The binder covered a patch of prephenate dehydratase from Gammaproteobacteria where an exposed strand edge lies among short helices and loops. The surface mixes small side chains, which leave the backbone accessible, with long charged ones.

The target sequence, possibly a single domain of the enzyme: MLHESNGRGGGVYSRRFPRSAIRVSIAYQGIAGAWSHLACSAVHPQREAIPCATFEDVFEIVEAGQADLAMIPIENNLGGRVADIHQLLPHQALHIVAEYFQPIRHDLLAVPGATFGGLKAVYSHPQALAQCRRYLRERGLEPRAASDTAAAAERVAQRGDPSIGAIASALAGELYQLNSLGRDIQDAQHNTTRFIVLAREKNTGPADPDTGYITSLWFQLRSVPAALYKALGAFATNNVNLTKLESYIGTENFDRARFYVEVEGHESDSPVLSALEEIEYYTDIVRVLGSFPQHEFRRQRNKP

The starting design, a minibinder of 68 residues: NISFVVQDIVNRVFERGEDSIDAAQIEREYPSIRVERLTEEGNEVEVVGRDTETGERFTYVYNRRYRR

Modelled complex:
């Protein structure tokens, strides 16, 4: 086995870049103007956001050092679970180092010169169309579904047809040089997509006692029915609050159940450590993905 | 409503590795759907049709460049 030189090609992904250059990157799945892209800009406005075709590609380029971070959507408070991200987490070596809550605010976008009077149809993801249903109906606009909001905006820009619009982010409007004919057109307020941020390394250093944390982990149960009850009981016995529980079946051994879990607390906290020790009796594998600060969104209980 | 059904069908076909999709695949999965037009241009697949039970018409555009 030959070791490659770490001086490869000017050290693009083998070392930390100089701070005087734009040292970036956050990879996301989607095209420019996607909500994941907006999330990248909000978290690290001075860093390059790298679009990827698939979530597997996102993980791969971060693992390879071609990007520093991954921005991954995991849930939406109105639409629920986002894709099958949980099935991908066990197959990668990355760690969760942060979370981010992206407000979803829909703009009605059209080519320059378009007017409401000339607009006939609007493209967007079915969920975005559903979230703007009253707005569209009241204005006689025909909803047309698309697989992605940013792709819908790109299509409108490429077609140059003033009779069609797109529902997408304000960022997509800026990037594709579209005009906003309406801002914040969603029927209901408080639409938020939660993202996790992944890196090659866990957060370092001791837990800050003044900070609330989330710890993410996955585990594989022994193949017995009571195992789930007993495994979750370890958290209850130690007074560790679960904030997320997702079940799935591992592809390698389809008779073994796997779970993605998030708990309040840091992985070094005594209650969490005790719970993790207890869960070992009922699991084949336990992998702690990381501990990260709770985002301020969680403290805004009057703004659901 | 019908857009979520069509999205689910189209996405599953391409996510399992199919190179293309035709009207028969969609209509077989959800028999009340009648596909009136299906076109492929570059990375875009456009499906236009209606639900014969409700009369609801739909358009769905899938972009293969960014499949999940």
């Amino acid at each position: 086995m030959l070791h490659e030189s770490n001086g490869r090609g000017g050290g693009v992904y083998s070392r930390r870049f100089p701070r005087s250059a734009i040292r970036v990157s956050i990879a996301y799945q989607g095209i420019a103007g996607a909500w994941s892209h907006l999330a990248c800009s909000a978290v690290h406005p001075q860093r390059e956001a790298i679009p990827c075709a698939t979530f597997e590609d996102v993980f791969e380029i971060v693992e390879a050092g071609q990007a520093d971070l991954a921005m991954i959507p995991i849930e939406n408070n109105l639409g629920g679970r986002v894709a099958d991200i949980h099935q991908l987490l066990p197959h990668q070596a990355l760690h969760i180092v942060a979370e981010y809550f992206q407000p979803i605010r829909h703009d009605l976008l059209a080519v320059p010169g378009a007017t409401f009077g000339g607009l006939k149809a609007v493209y967007s993801h079915p969920q975005a169309l559903a979230q703007c249903r009253r707005y569209l109906r009241e204005r006689g606009l025909e909803p047309r579904a698309a697989s992605d909001t940013a792709a819908a905006a790109e299509r409108v820009a490429q077609r140059g047809d003033p009779s069609i619009g797109a529902i997408a982010s304000a960022l997509a409007g800026e990037l594709y040089q579209l005009n906003s004919l309406g801002r914040d057109i969603q029927d209901a307020q408080h639409n938020t997509t939660r993202f996790i941020v992944l890196a090659r390394e866990k957060n370092t250093g001791p837990a800050d006692p003044d900070t609330g944390y989330i710890t993410s982990l996955w585990f594989q149960l022994r193949s017995v029915p009571a195992a789930l009850y007993k495994a979750l009981g370890a958290f209850a016995t130690n007074n560790v609050n679960l904030t997320k529980l997702e079940s799935y079946i591992g592809t390698e051994n389809f008779d073994r159940a796997r779970f993605y879990v998030e708990v309040e607390g840091h992985e070094s906290d005594s209650p969490v450590l005790s719970a993790l020790e207890e869960i070992e009796y009922y699991t084949d594998i336990v992998r702690v993905l990381g501990s990260f600060p709770q985002h301020e969104f969680r403290r805004q209980r009057n703004k659901p | 409503n019908i857009s979520f059904v069509v999205q689910d069908i189209v996405n599953r076909v391409f996510e399992r590795g199919e190179d293309s999709i035709d009207a028969a695949q969609i209509e077989r999965e959800y028999p009340s759907i009648r596909v009136e037009r299906l076109t492929e241009e570059g990375n875009e697949v456009e499906v236009v049709g209606r639900d014969t039970e409700t009369g609801e018409r739909f358009t769905y555009v899938y972009n293969r460049r960014y499949r999940r």

Every structure and outcome described here is a computed prediction, and none was measured in a laboratory.

In the starting model, the binder's third strand paired with the target's backbone, T59 bonding to A145 and V61 to A145 and S147. The binder's helix lay against the target's P126, while E44 and E46 of its second strand formed salt bridges to target arginines. This design was the first running best.

The first candidate, V61M + Y66E, ranked far lower. The binder's V61 had rested against the target's Y123, A146 and R155, and Y66, in the binder's tail, had lain on the target's G30 and I31. The model could not place the variant reliably, so its contacts were unknown. Methionine lacks valine's preference for strands, and glutamate offers no flat face to a nonpolar loop, so either could have been responsible.

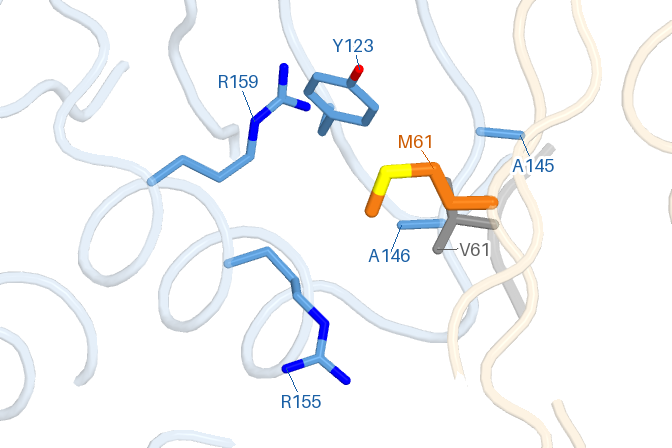
V61M near the target's Y123, A145, A146 and R155, with the old side chain in gray, the new one in orange and target residues in blue. Throughout, dashed lines are the polar contacts of just the one model drawn; only those that persist from model to model count as bonds in the text.

With F4E + Y66R, the modelled interaction became much weaker. F4, on the binder's helix, had covered the target's P126 and Q127. Both replacements exchanged a contacting aromatic ring for a charge, and no dependable arrangement emerged. The loss of nonpolar contact was a plausible cause.

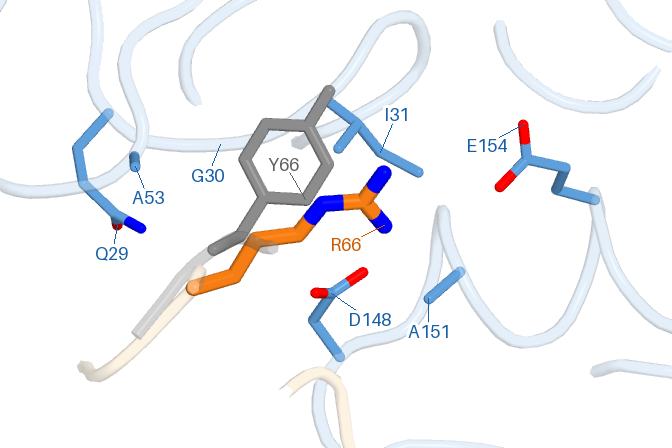
Y66R beside the target's G30, I31, A53 and E154.

R65I + R68I made binding far less likely, by the model. In the binder's tail, R65 had formed a salt bridge with the target's E154, whereas R68 only grazed the target's T54. Isoleucine cannot pair with a carboxylate, which made position 65 the more obvious suspect, but the variant's placement was too uncertain to check.

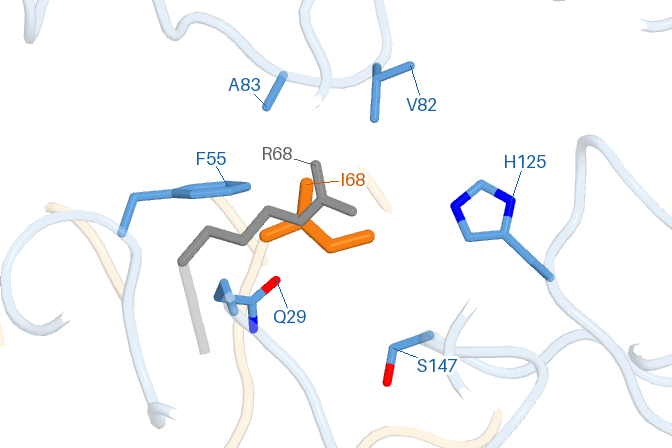
R68I with the target's Q29, F55, H125 and S147.

The candidate V61I + R65E ranked lower, though by less than those before it. Isoleucine kept valine's branching while adding a carbon beside the target's Y123 and R155. Glutamate put a negative charge where the binder had paired with the target's E154. Crowding and repulsion were both possible, and the model again settled on no clear position for the binder.

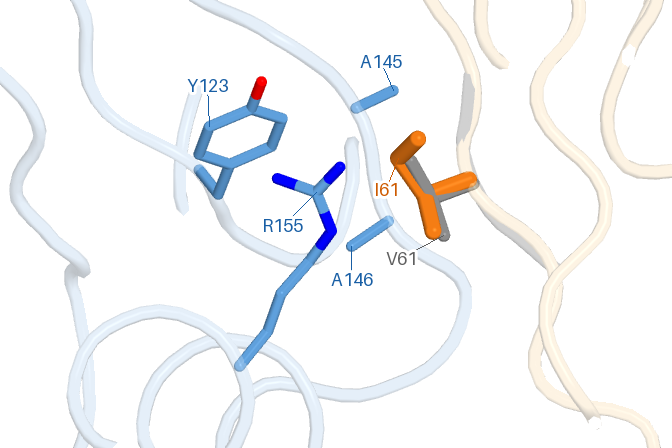
V61I among the target's Y123, A145, A146 and R155.

F4Y + Y66F left the modelled interaction about as strong as before. The binder's Y4 kept contact with the target's P126 but lost Q127, and F66 lay on G30 and D148 instead of G30 and I31. The binder's N63 also gained contact with the target's A151. Moving a hydroxyl between the two rings seemed tolerable, but the starting design remained the running best.

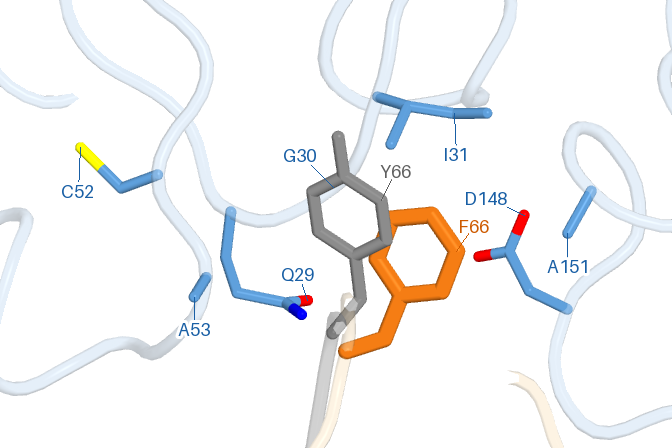
Y66F near the target's G30, I31 and D148.

S3L + Y66F strengthened the modelled interaction. On the binder's helix, S3 had touched only the target's P126, and the longer, nonpolar leucine reached A145 as well. F66 now lay against the target's I31 and A53, and the binder's R67 gained a backbone hydrogen bond with A53. Since Y66F had brought no net gain alongside F4Y, leucine may have made the difference, although it was not tested alone. Both replacements were carried forward.

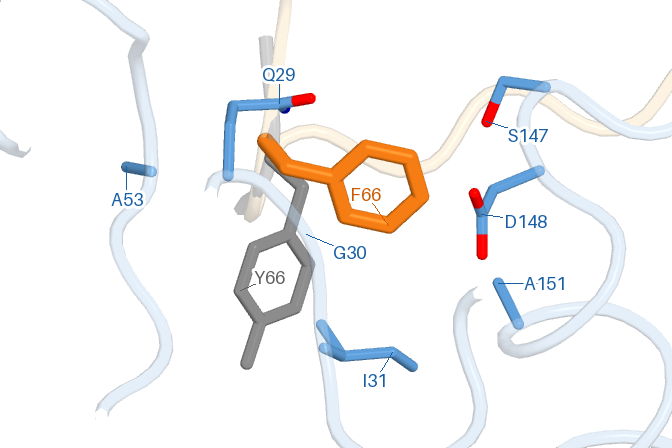
Y66F with the target's G30, I31 and A53.

Next came Y30R + E40D, which ranked higher still. Neither position, one in a binder loop and the other in its first strand, held a consistent contact with the target before or after. The contacts therefore did not explain the gain. This candidate became the running best.

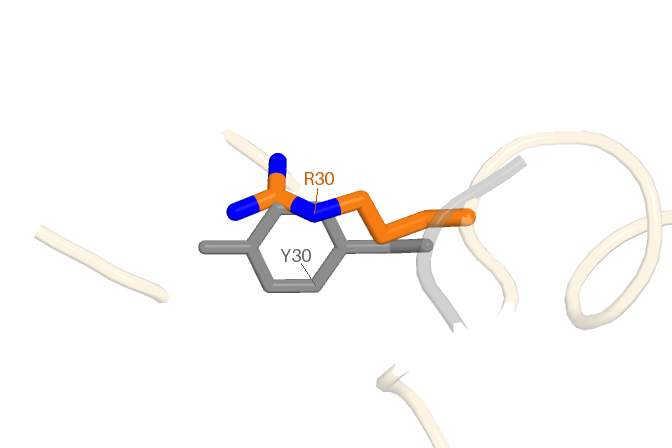
Y30R on the binder, with no target residue near enough to be drawn.

For E44R + F66R, the model judged binding much less likely. The binder's E44 had lain against the target's R155 and formed salt bridges with both R155 and R159, so an arginine there would face its own charge. The other replacement removed the ring resting on the target's G30, I31 and A53. Either could account for the lack of a trustworthy modelled complex.

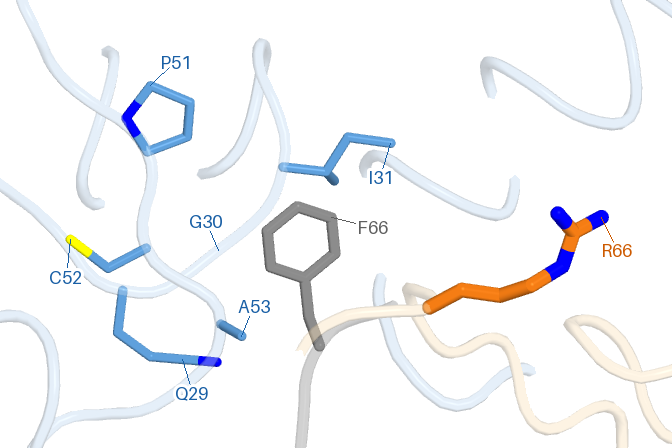
F66R near the target's G30, I31 and A53, with the variant superimposed on the earlier design's pose.

V61L + R67E ranked far below the running best. The binder's L61 preserved the backbone bonds to the target's A145 and S147 and touched Y123, A146 and R155, while the binder's E46 gained a hydrogen bond to Y123. In the tail, however, E67 lost the backbone bond that R67 had made with the target's A53, and merely brushed A53 and T54. A loosened tail, or leucine's weaker preference for strands, may have contributed, but the contacts changed little for so large a drop.

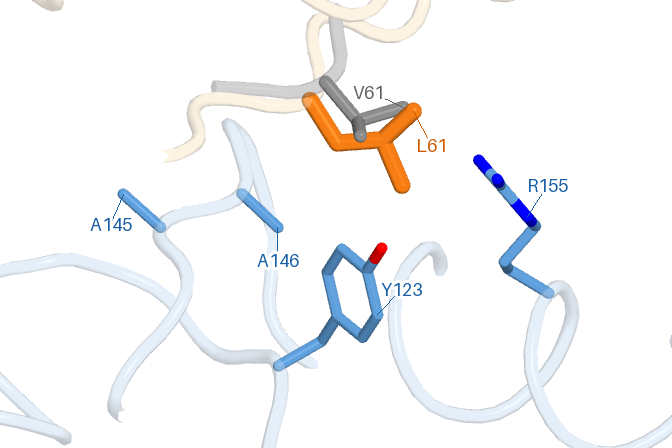
V61L against the target's Y123, A145, A146 and R155.

The modelled interaction weakened with N63L + F66Q. At the end of the binder's third strand, L63 kept asparagine's backbone bond to the target's S147 and its contact with A151. Q66 held none of the ring's contacts, and both the salt bridge from the binder's R65 to E154 and the backbone bond from its R67 to A53 disappeared. This suggested that the ring had helped hold the whole tail down.

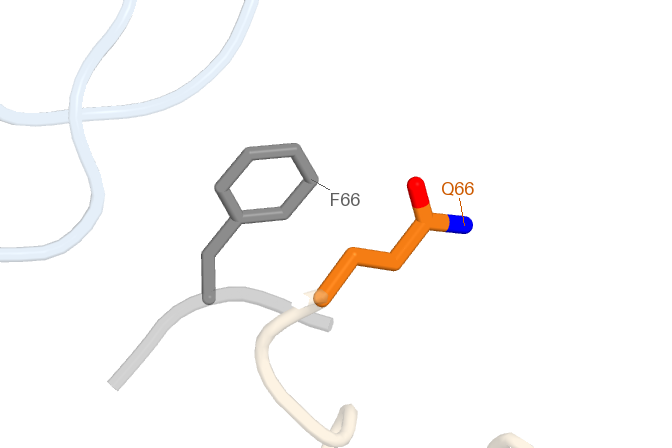
F66Q, with the old binder superimposed on the new pose and no target residue within drawing range.

Y62F + F66R was also less likely to bind, by the model. Position 62, in the binder's third strand, only skimmed the target's S147 with either ring. R66 left the nonpolar loop and paired with the target's E154, while the binder's R65 lost that same partner. The binder's Y60 and N63 also lost their contacts with the target's S147. The new salt bridge thus appeared only to substitute for an existing one, while the strand's hold loosened.

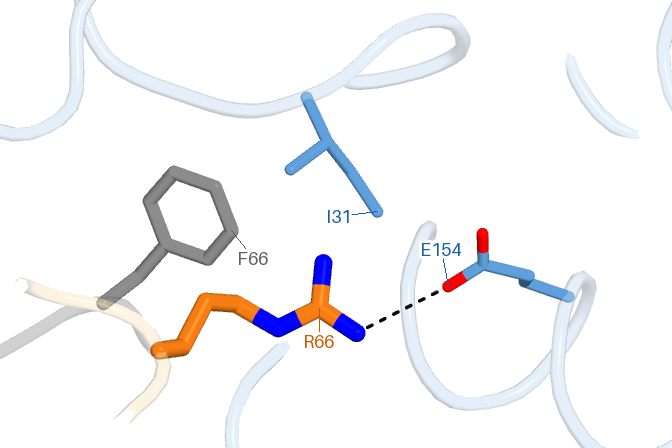
F66R with the target's I31 and E154, the old binder being overlaid on the new pose.

E44G + F66Y brought a steep fall in rank. Glycine in the binder's second strand gave up the salt bridges to the target's R155 and R159, and a new bridge from the binder's E41 to R155 evidently did not compensate. Y66 shifted onto the target's Q29. Because tyrosine had served at this position in the starting design, the missing glutamate, together with glycine's flexibility, was the likelier cause.

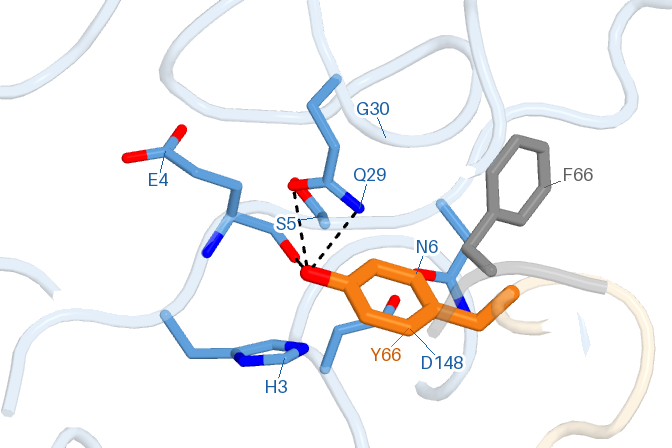
F66Y near the target's Q29, G30 and D148.

Under E44A + R67Y, the modelled interaction was far weaker, and the binder's position could not be resolved. Alanine removed the carboxylate facing the target's arginines, and tyrosine replaced the tail residue whose backbone had bonded to the target's A53. Arginine, glycine and alanine at binder position 44 had now all accompanied large losses, pointing to a need for the acid, though each came with a second replacement.

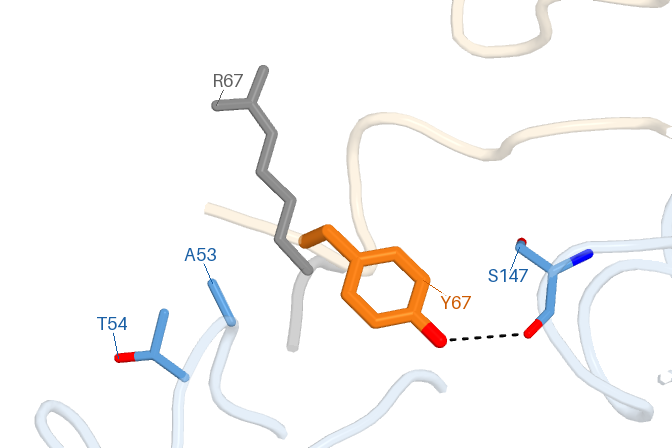
R67Y beside the target's A53, T54 and S147.

Q7H + N63D made the design more likely to bind, by the model. On the binder's helix, Q7 had hydrogen-bonded to the target's H125 and touched P126. Histidine kept both contacts and also laid its ring against H125 and S147. D63 retained the backbone bond to S147 and the contact with A151, despite bringing a negative charge near the target's E154, and the binder's Y62 settled against S147. The fuller packing plausibly outweighed any repulsion, and both replacements entered the running best.

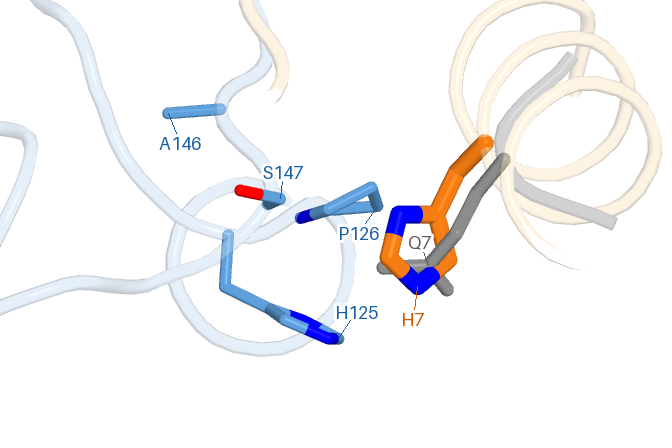
Q7H among the target's H125, P126, A146 and S147.

N11S + R68Q ranked about level with that design. Position 11 on the binder's helix made no lasting target contact with either side chain, and the terminal residue went from none to a glancing touch on the target's E56. Both seemed peripheral, and neither replacement was kept.

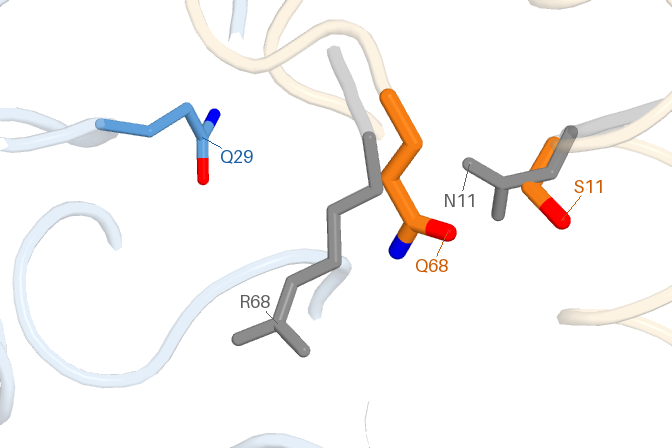
R68Q and N11S, shown with the target's Q29.

The best design overall carried S3L + Q7H + Y30R + E40D + N63D + Y66F. It ranked far above the start, and its interface was predicted with confidence.

Its sequence: NILFVVHDIVNRVFERGEDSIDAAQIERERPSIRVERLTDEGNEVEVVGRDTETGERFTYVYDRRFRR

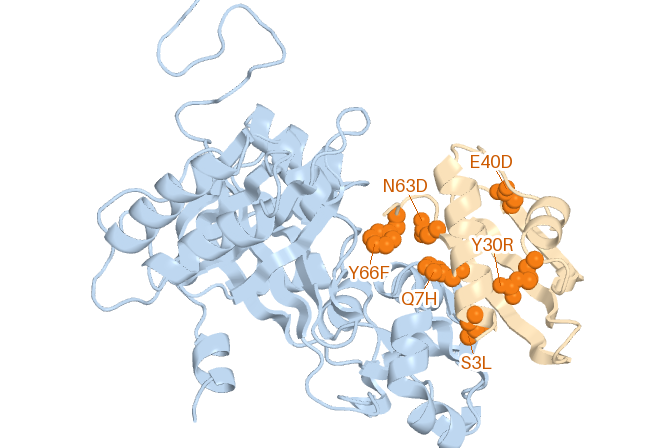
The whole final complex, with the target in pale blue, the binder in pale orange and side chains that differ from the start as orange spheres.

The predictions favored a binder whose strand, from T59 to D63, ran along the target's R144 to S147 and bonded to its backbone. Valine suited binder position 61, against the target's Y123 and R155, as every candidate with a larger residue there ranked lower. Acids at binder positions 44 and 46 matched the target's R155, with E44 also reaching R159, and arginine at 65 matched the target's E154. On the helix, the model favored leucine at 3 against the target's A145, an aromatic ring at 4 over P126, and histidine at 7 beside H125. The tail did best with an aromatic ring at 66 near the target's G30, and with R67 retained, its backbone bonding to the target's Q29 in the final model.

The changes to avoid, by these predictions, were removing or reversing the charges at binder positions 44 and 65, enlarging V61, and exchanging the rings at 4 and 66 for charged or flexible polar side chains. Because replacements always came in pairs, each of these preferences remained an inference.